# Binding a mixed surface on Bifidobacterium CTP synthase

How does a small protein hold on to a surface that is both oily and charged? This site on Bifidobacterium CTP synthase sets aromatic rings and aliphatic side chains among acids and bases. Covering the nonpolar groups is generally favorable, but taking water away from a charge is costly unless a partner replaces it.

Target sequence: MVTSYHQARGIIADLYAGHCVTSPEGYENAEHFFVPVDHPPALGFDDDCVRLVDKVTGKIIPVHVFPFDDAGKANIERLRAMDTVYDTTSDTEYLDLLKRYHAKYGEDYFAGNPVYGLKEQQIKADIRQALHEQDQG

The starting design, a 65-residue minibinder: SPPKERVSRERLALMLLDGYRLGEAEPVEEDGEHYERMVATNRDGTITIYYNPKTNELYYTFTPR

Structure prediction before any mutation:
């Protein structure tokens, strides 16, 4: 039983043996968590899938997401209905920066920006720069 | 037209979760290359998705609203 998004982040991190960065901003529905993650390309899966975490079993569920395939398009549309969820154990400034980036640019920061190999403070600084907050300090 | 940016399946799926409604795929030819093209739209703009079946590569462009 996976009862928190924080637990789901741990499960995804273990999939990559810790060679990744997971987002404290993610997605959920009644059955699954979806954890945005960045990792070296060599550790990726070559199967047209994203990986969800089953809330009951803790198993990783590969979900086909190639949008030019009818099944993949349907799965993307189902995933789009998921609600945003936050790891409340994470640094509150980091959560706020991710929320503000998402609101300003209409996309999850992890979707468009490589973060693997960066420490949390570096990721936060990069988000502040992307939000054009350089003159605040 | 804006330059196409290469994108992975995983990252594209994450982008599309933010309320994008997916249109229909249709064939196009651009710069001597054949693509399947799909337009995805949300409140903030439009992502145009291109698939090159010869290379198995995905690309996108983003046009703000």
């Amino acid at each position: 039983m996976v009862t928190s998004y924080h637990q789901a982040r741990g499960i995804i991190a273990d999939l990559y043996a810790g060679h990744c960065v997971t987002s404290p901003e993610g997605y959920e529905n009644a059955e699954h968590f979806f954890v945005p993650v960045d990792h070296p390309p060599a550790l990726g899966f070559d199967d047209d899938c994203v990986r969800l975490v089953d809330k009951v079993t803790g198993k990783i569920i590969p979900v086909h997401v190639f949008p030019f395939d009818d099944a993949g398009k349907a799965n993307i549309e189902r995933l789009r209905a998921m609600d945003t969820v936050y790891d409340t154990t994470s640094d509150t400034e980091y959560l706020d920066l991710l929320k503000r980036y998402h609101a300003k640019y209409g996309e999850d920061y992890f979707a468009g920006n490589p973060v693997y190999g960066l420490k949390e403070q570096q990721i936060k600084a990069d988000i502040r720069q992307a939000l054009h907050e350089q003159d605040q300090g | 037209s804006p330059p196409k940016e290469r994108v992975s399946r995983e990252r594209l799926a994450l982008m599309l979760l933010d309320g994008y409604r997916l249109g229909e795929a249709e064939p196009v030819e651009e710069d001597g290359e054949h693509y399947e093209r799909m337009v995805a739209t949300n409140r903030d703009g439009t992502i145009t998705i291109y698939y090159n079946p010869k290379t198995n590569e995905l690309y996108y462009t983003f046009t703000p609203r």

Every structure and every effect on binding here is computed, a model's judgment of the interface with no measurement behind it.

The binder meets the target with its first helix, the loop that follows, and one face of a sheet. Each round makes a mutation in the current lead, the best design so far, and only an improvement is carried forward.

## The rim, the helix and the sheet

Q: Suppose D44->N were introduced into a binder loop. What would happen to predicted binding?

A: Probably little change at all. Aspartate and asparagine both just graze target G106, so the charge seems to matter little here. The starting design remains the current lead.

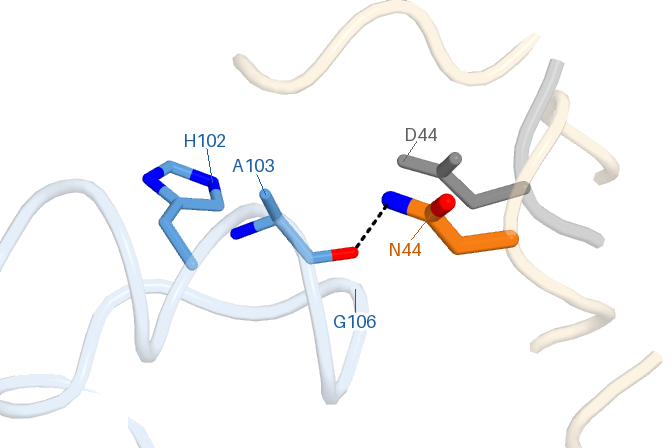
Binder D44->N, with the old side chain in gray, the new one in orange, and target H102, A103 and G106 in blue. Dashes in these pictures mark polar contacts in a single prediction; the discussion ignores those that don't recur across predictions.

Q: Does L12->Y, in the helix, weaken or strengthen the binder's modelled grip?

A: It weakens it greatly in the prediction. The leucine rests against target P67, while the tyrosine variant cannot be placed with confidence. The larger ring may not fit, but without a reliable structure that is a guess.

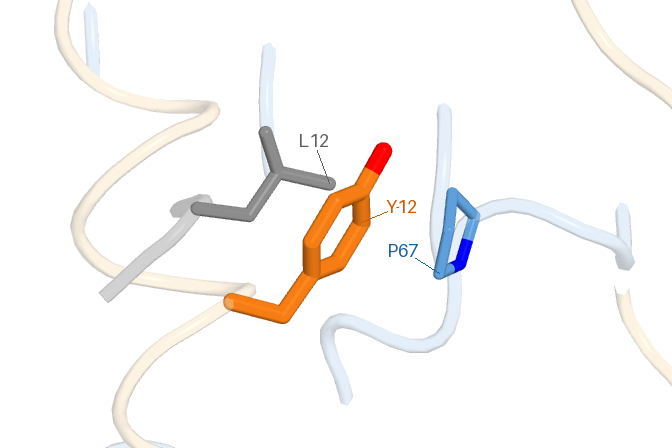
Binder L12->Y beside target P67.

Q: Would you expect L58->I, in the fourth strand, to loosen the binder's hold?

A: Yes, the predicted hold loosens. Leucine touches target F66 and F68, whereas isoleucine reaches only F66. The binder's helix also loses contacts with target Y27 and A111. Moving the side chain's branch closer to the backbone may change how the whole binder sits.

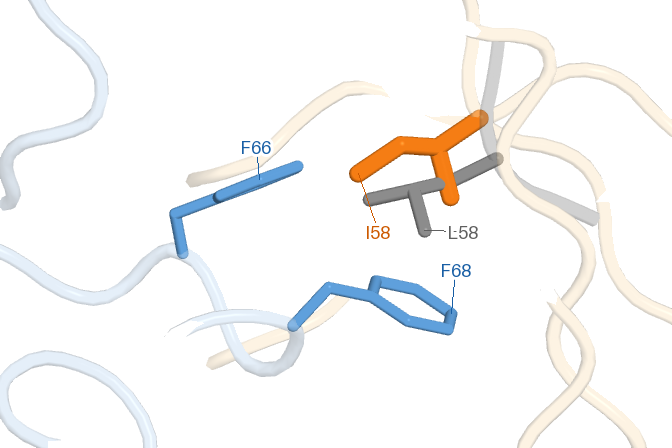
Binder L58->I with target F66 and F68.

Q: Does predicted binding get worse or better with M15->R, in the helix?

A: Better, most likely. Methionine lies against target A111, and arginine instead forms a salt bridge with target E107. That pairing appears to outweigh both the old contact and a lost hydrogen bond from binder R11 to the target's A111 backbone. M15->R joins the current lead.

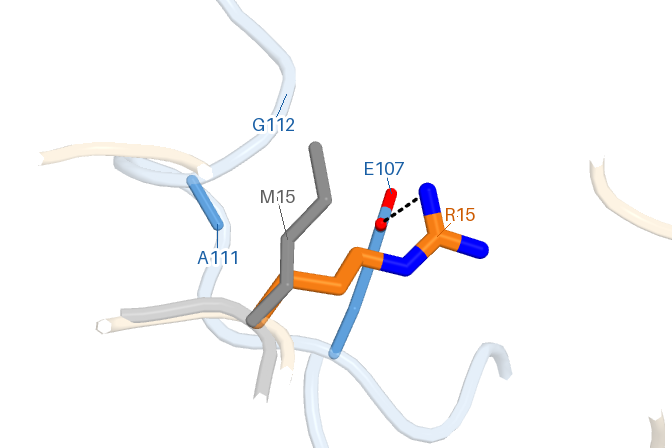
Binder M15->R with target E107, A111 and G112.

## The loop after the helix

Q: Suppose L22->D were introduced into this loop. What would happen to binding in the model?

A: It would probably weaken. Leucine nestles against target K73 and I76, and aspartate gives that up for a salt bridge with target R80. Despite some gains elsewhere, the backbone of binder G23 loses its hydrogen bond to target K73. The new charge pair apparently does not repay what it displaces.

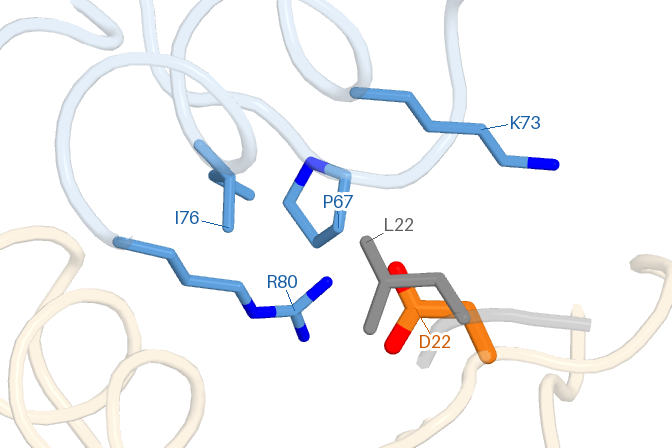
Binder L22->D among target P67, K73, I76 and R80.

Q: Does the longer acid, L22->E, weaken or strengthen the computed grip?

A: It weakens the computed grip. Glutamate also trades leucine's contacts for a salt bridge with target R80, and it lands near the like charge of target E77. Binder G23 and E24 lose their polar links to target K73. Both acids point to a preference for a nonpolar side chain here.

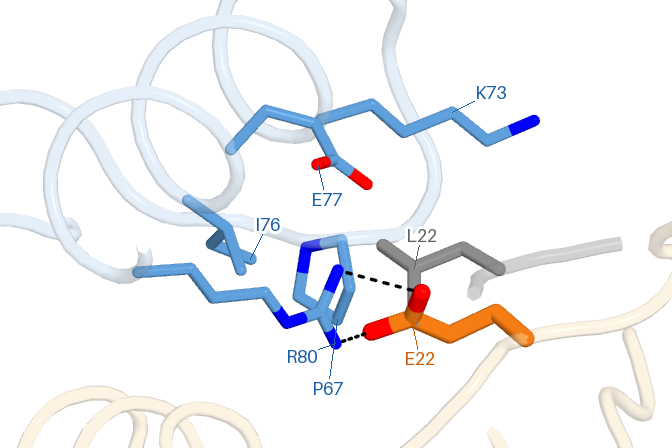
Binder L22->E among target P67, K73, I76, E77 and R80.

Q: Would you expect D18->N, just past the helix, to loosen the hold?

A: No, it is predicted to tighten it. Aspartate hydrogen-bonds to target H102 and touches G106. Asparagine instead bonds to target Y27 and lies along E107 and D108, with a hydrogen bond to the latter's backbone.

Binder Y20 also gains a hydrogen bond to target E107, and binder R11 regains its bond to the target's A111 backbone, though binder L14 loses some packing. A neutral amide plausibly suits this acidic stretch better than another acid does. The current lead now carries M15->R + D18->N.

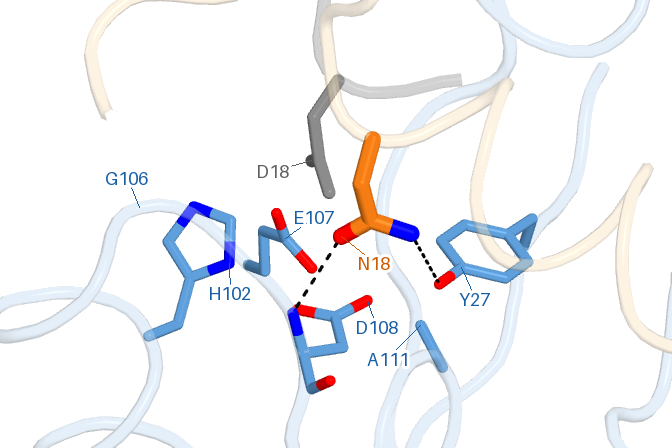
Binder D18->N with target Y27, H102, G106, E107, D108 and A111.

## Around the target's nonpolar side chains

Q: Is binding expected to get worse or better with E36->L, in the second strand?

A: Most likely neither. Glutamate and leucine both lean on target F68. The carbon portion of glutamate may already supply what this contact needs, and the current lead keeps it.

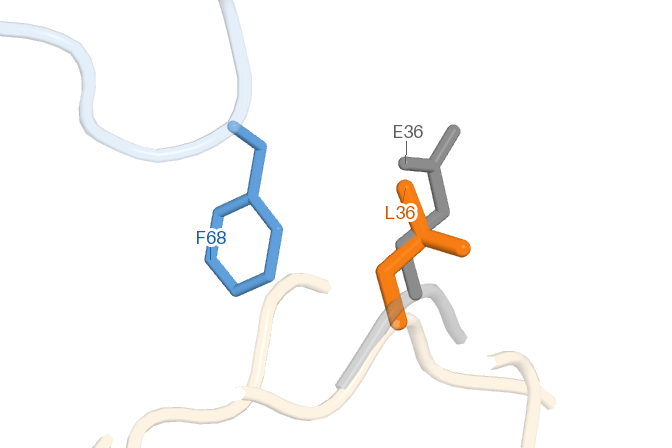
Binder E36->L beside target F68.

Q: Suppose L17->F were introduced into the helix. What would happen to predicted binding?

A: It would probably weaken a great deal. Leucine fits among target Y27, F34, L79 and R80. Phenylalanine keeps F34 and L79 but exchanges the others for target V50 and I76, and binder R11 and Y20 lose hydrogen bonds. The bulkier ring seems to find room at its neighbors' expense.

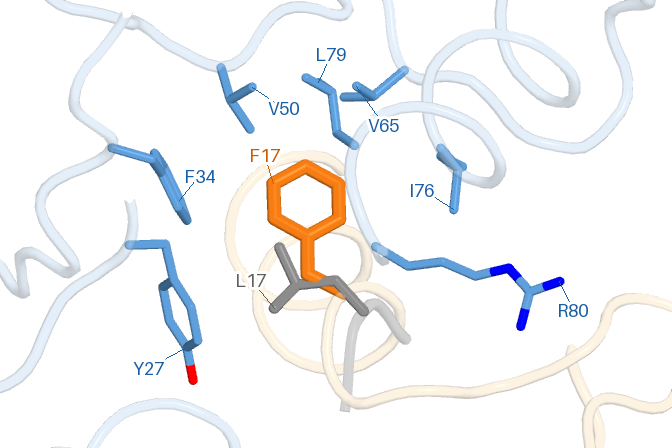
Binder L17->F among target Y27, F34, V50, V65, I76, L79 and R80.

Q: With binder N18 now in place, does the loop mutation L22->D weaken or strengthen the modelled grip?

A: It weakens it sharply in the model. Aspartate again abandons target K73 and I76 for a salt bridge with R80, this time close to the target's negative E77. Binder Y20 also loses its hydrogen bond to target E107, which may help explain the larger penalty.

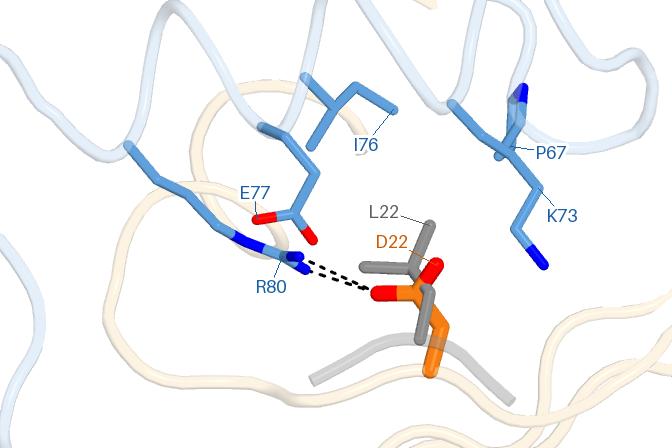
Binder L22->D with target P67, K73, I76, E77 and R80.

## Charges along the helix and loop

Q: Would you expect R15->D, in the helix, to loosen the hold?

A: Yes, the predicted hold loosens greatly. The salt bridge with target E107 disappears, and aspartate only skims target A111 and G112. Binder L17, N18 and Y20 lose contacts too. Arginine beats both methionine and aspartate here, which suggests that the acidic surroundings reward positive charge.

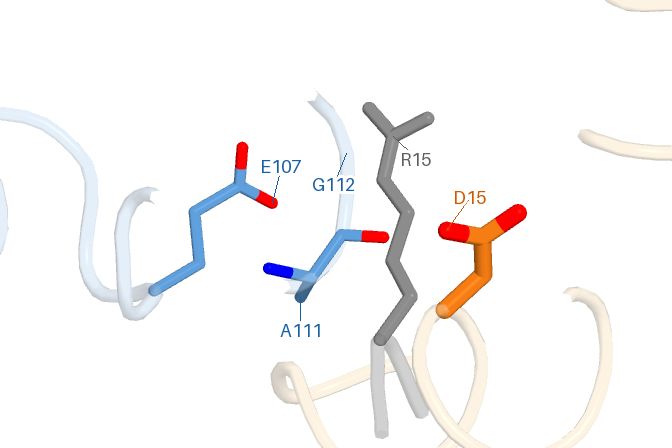
Binder R15->D with target E107, A111 and G112.

Q: Does computed binding get worse or better with R21->S, in the loop?

A: Most likely neither. Both side chains have only a glancing contact with target R80, so shortening the arginine seems to remove little of value. The mutation is not kept.

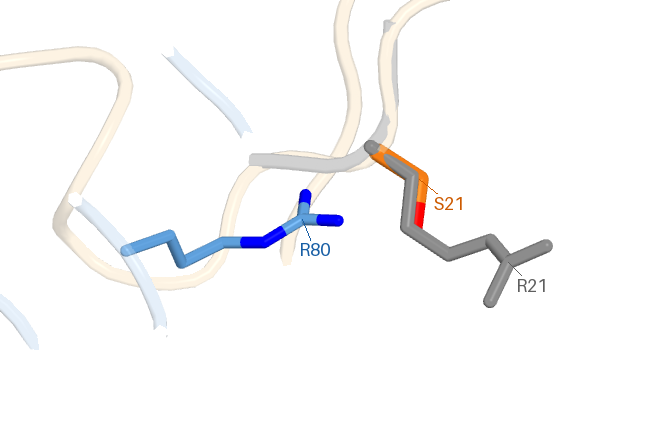
Binder R21->S beside target R80.

Q: Suppose E24->Y were introduced further along the loop. What would happen to predicted binding?

A: Probably very little. Binder E24 forms a salt bridge with target K73 in the starting design, but hardly meets it in the current lead, and tyrosine does no more. Binder R21 ends up near the like charge of target R80 without an evident net cost. The glutamate stays.

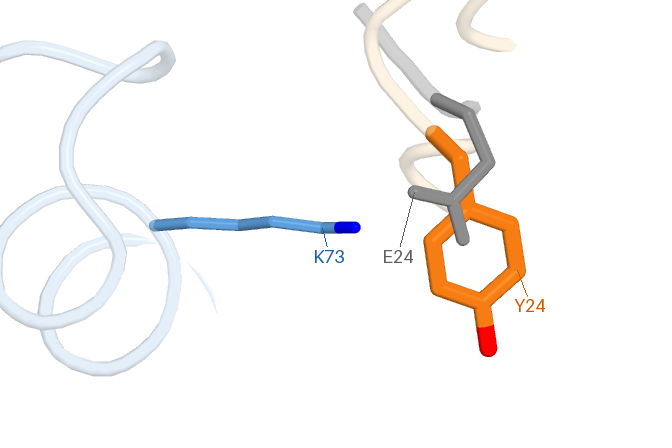
Binder E24->Y beside target K73.

Q: Does R11->F, in the helix, weaken or strengthen the expected grip?

A: It is predicted to weaken it severely. Arginine forms a salt bridge with target D38 and hydrogen-bonds to the backbone of target F110 and A111. Phenylalanine settles against target A111 and G112 but can make none of those bonds, which likely accounts for the drop.

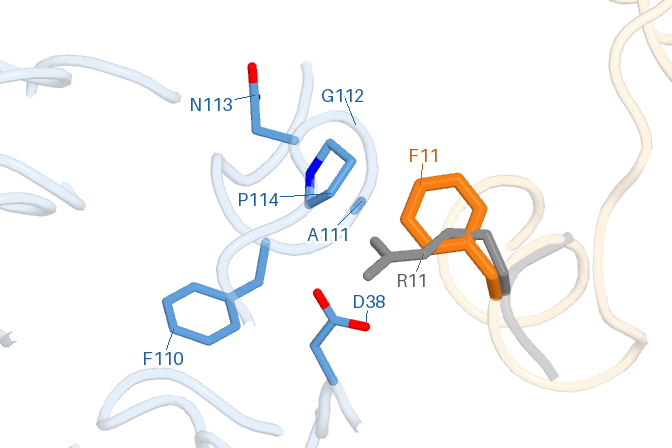
Binder R11->F with target D38, F110, A111, G112, N113 and P114.

## Aromatic contacts of the loop and sheet

Q: Would you expect Y20->Q, in the loop, to loosen the hold?

A: Yes, the modelled hold loosens by a wide margin. The backbone hydrogen bond to target R80 survives, but glutamine neither lies against target E107 nor bonds to it as tyrosine does. Binder N18 and R11 also lose hydrogen bonds to the target's backbone, despite some new packing by the helix. The rigid ring may help organize this polar network.

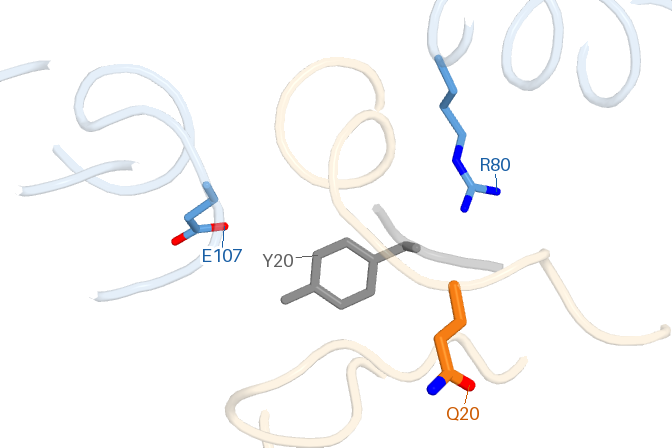
Binder Y20->Q with target R80 and E107.

Q: Does predicted binding get worse or better with Y51->M, in the third strand?

A: Worse, most likely. Both residues touch target F66 and F68, so the contacts alone do not explain it. A flat ring may simply match those phenylalanines better than a flexible chain.

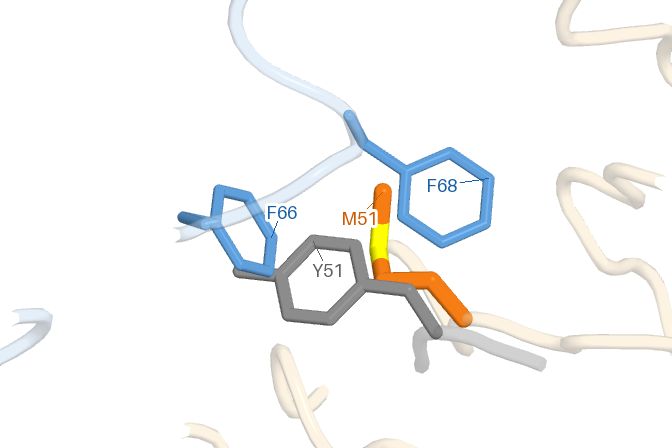
Binder Y51->M with target F66 and F68.

Q: Suppose R37->M were introduced into the second strand. What would happen to binding in the model?

A: Probably little change. Arginine is at the fringe of target F68, and so is methionine. A greasier side chain seems to offer little when it covers so little of the target, and the arginine stays.

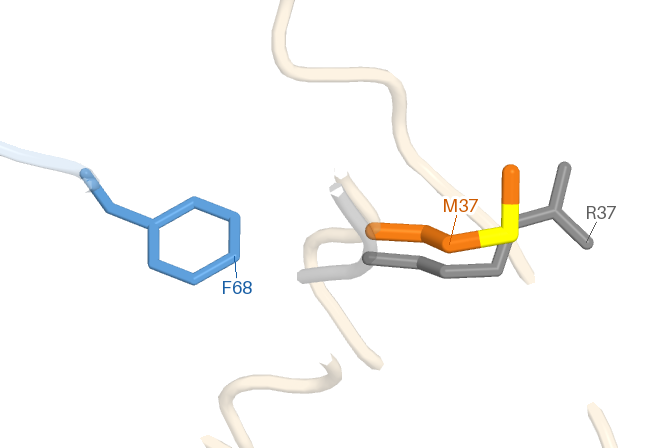
Binder R37->M beside target F68.

Q: Does A25->K, in the loop, weaken or strengthen the computed grip?

A: Neither, the computed grip is essentially unchanged. Lysine preserves alanine's contact with target F68 and adds a hydrogen bond to that residue's backbone. The cost of restraining a long, well-hydrated side chain may cancel the gain. The mutation is not carried forward.

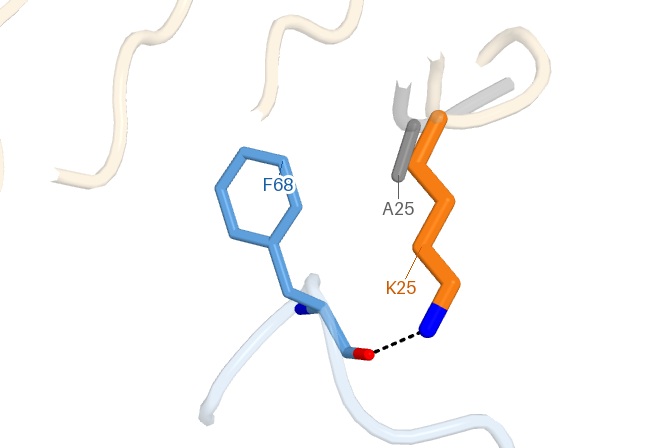
Binder A25->K beside target F68.

## The whole interface

The best design carries M15->R + D18->N. Its predicted binding is far better than that of the starting design, and its interface is modelled with confidence.

Final sequence: SPPKERVSRERLALRLLNGYRLGEAEPVEEDGEHYERMVATNRDGTITIYYNPKTNELYYTFTPR

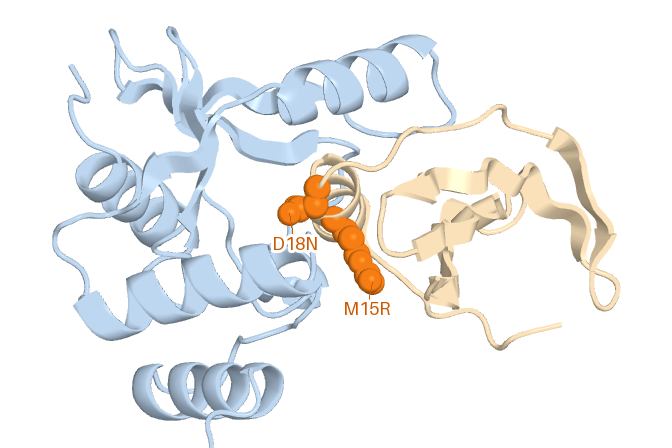
The final complex, with the target in pale blue, the binder in pale orange, and the side chains from M15->R + D18->N as orange spheres.

What does this target want from a binder? Along its acidic edge, the predictions favor positive charges and hydrogen-bond donors. Binder R11 pairs with target D38 and nearby backbone, while binder R15 and Y20 both engage target E107. A neutral asparagine at binder position 18 links target Y27 and the backbone of D108. Phenylalanine at binder position 11, aspartate at 15 and glutamine at 20 each carry a large predicted cost.

On the nonpolar patches, the predictions favor particular shapes. Binder L17 suits the pocket around target F34 and L79, and binder L22 covers target K73 and I76. Binder Y51 and L58 both meet target F66 and F68. The changes to avoid in the binder are tyrosine at 12, phenylalanine at 17, methionine at 51, isoleucine at 58, and an acid at 22, even though it gains a salt bridge.

Binder positions 21, 24, 25, 36, 37 and 44 each tolerate the one substitution tried, with no clear benefit. Overall, the predictions favor keeping the close-fitting leucines and tyrosines, with arginines and a neutral amide facing the target's acidic loops.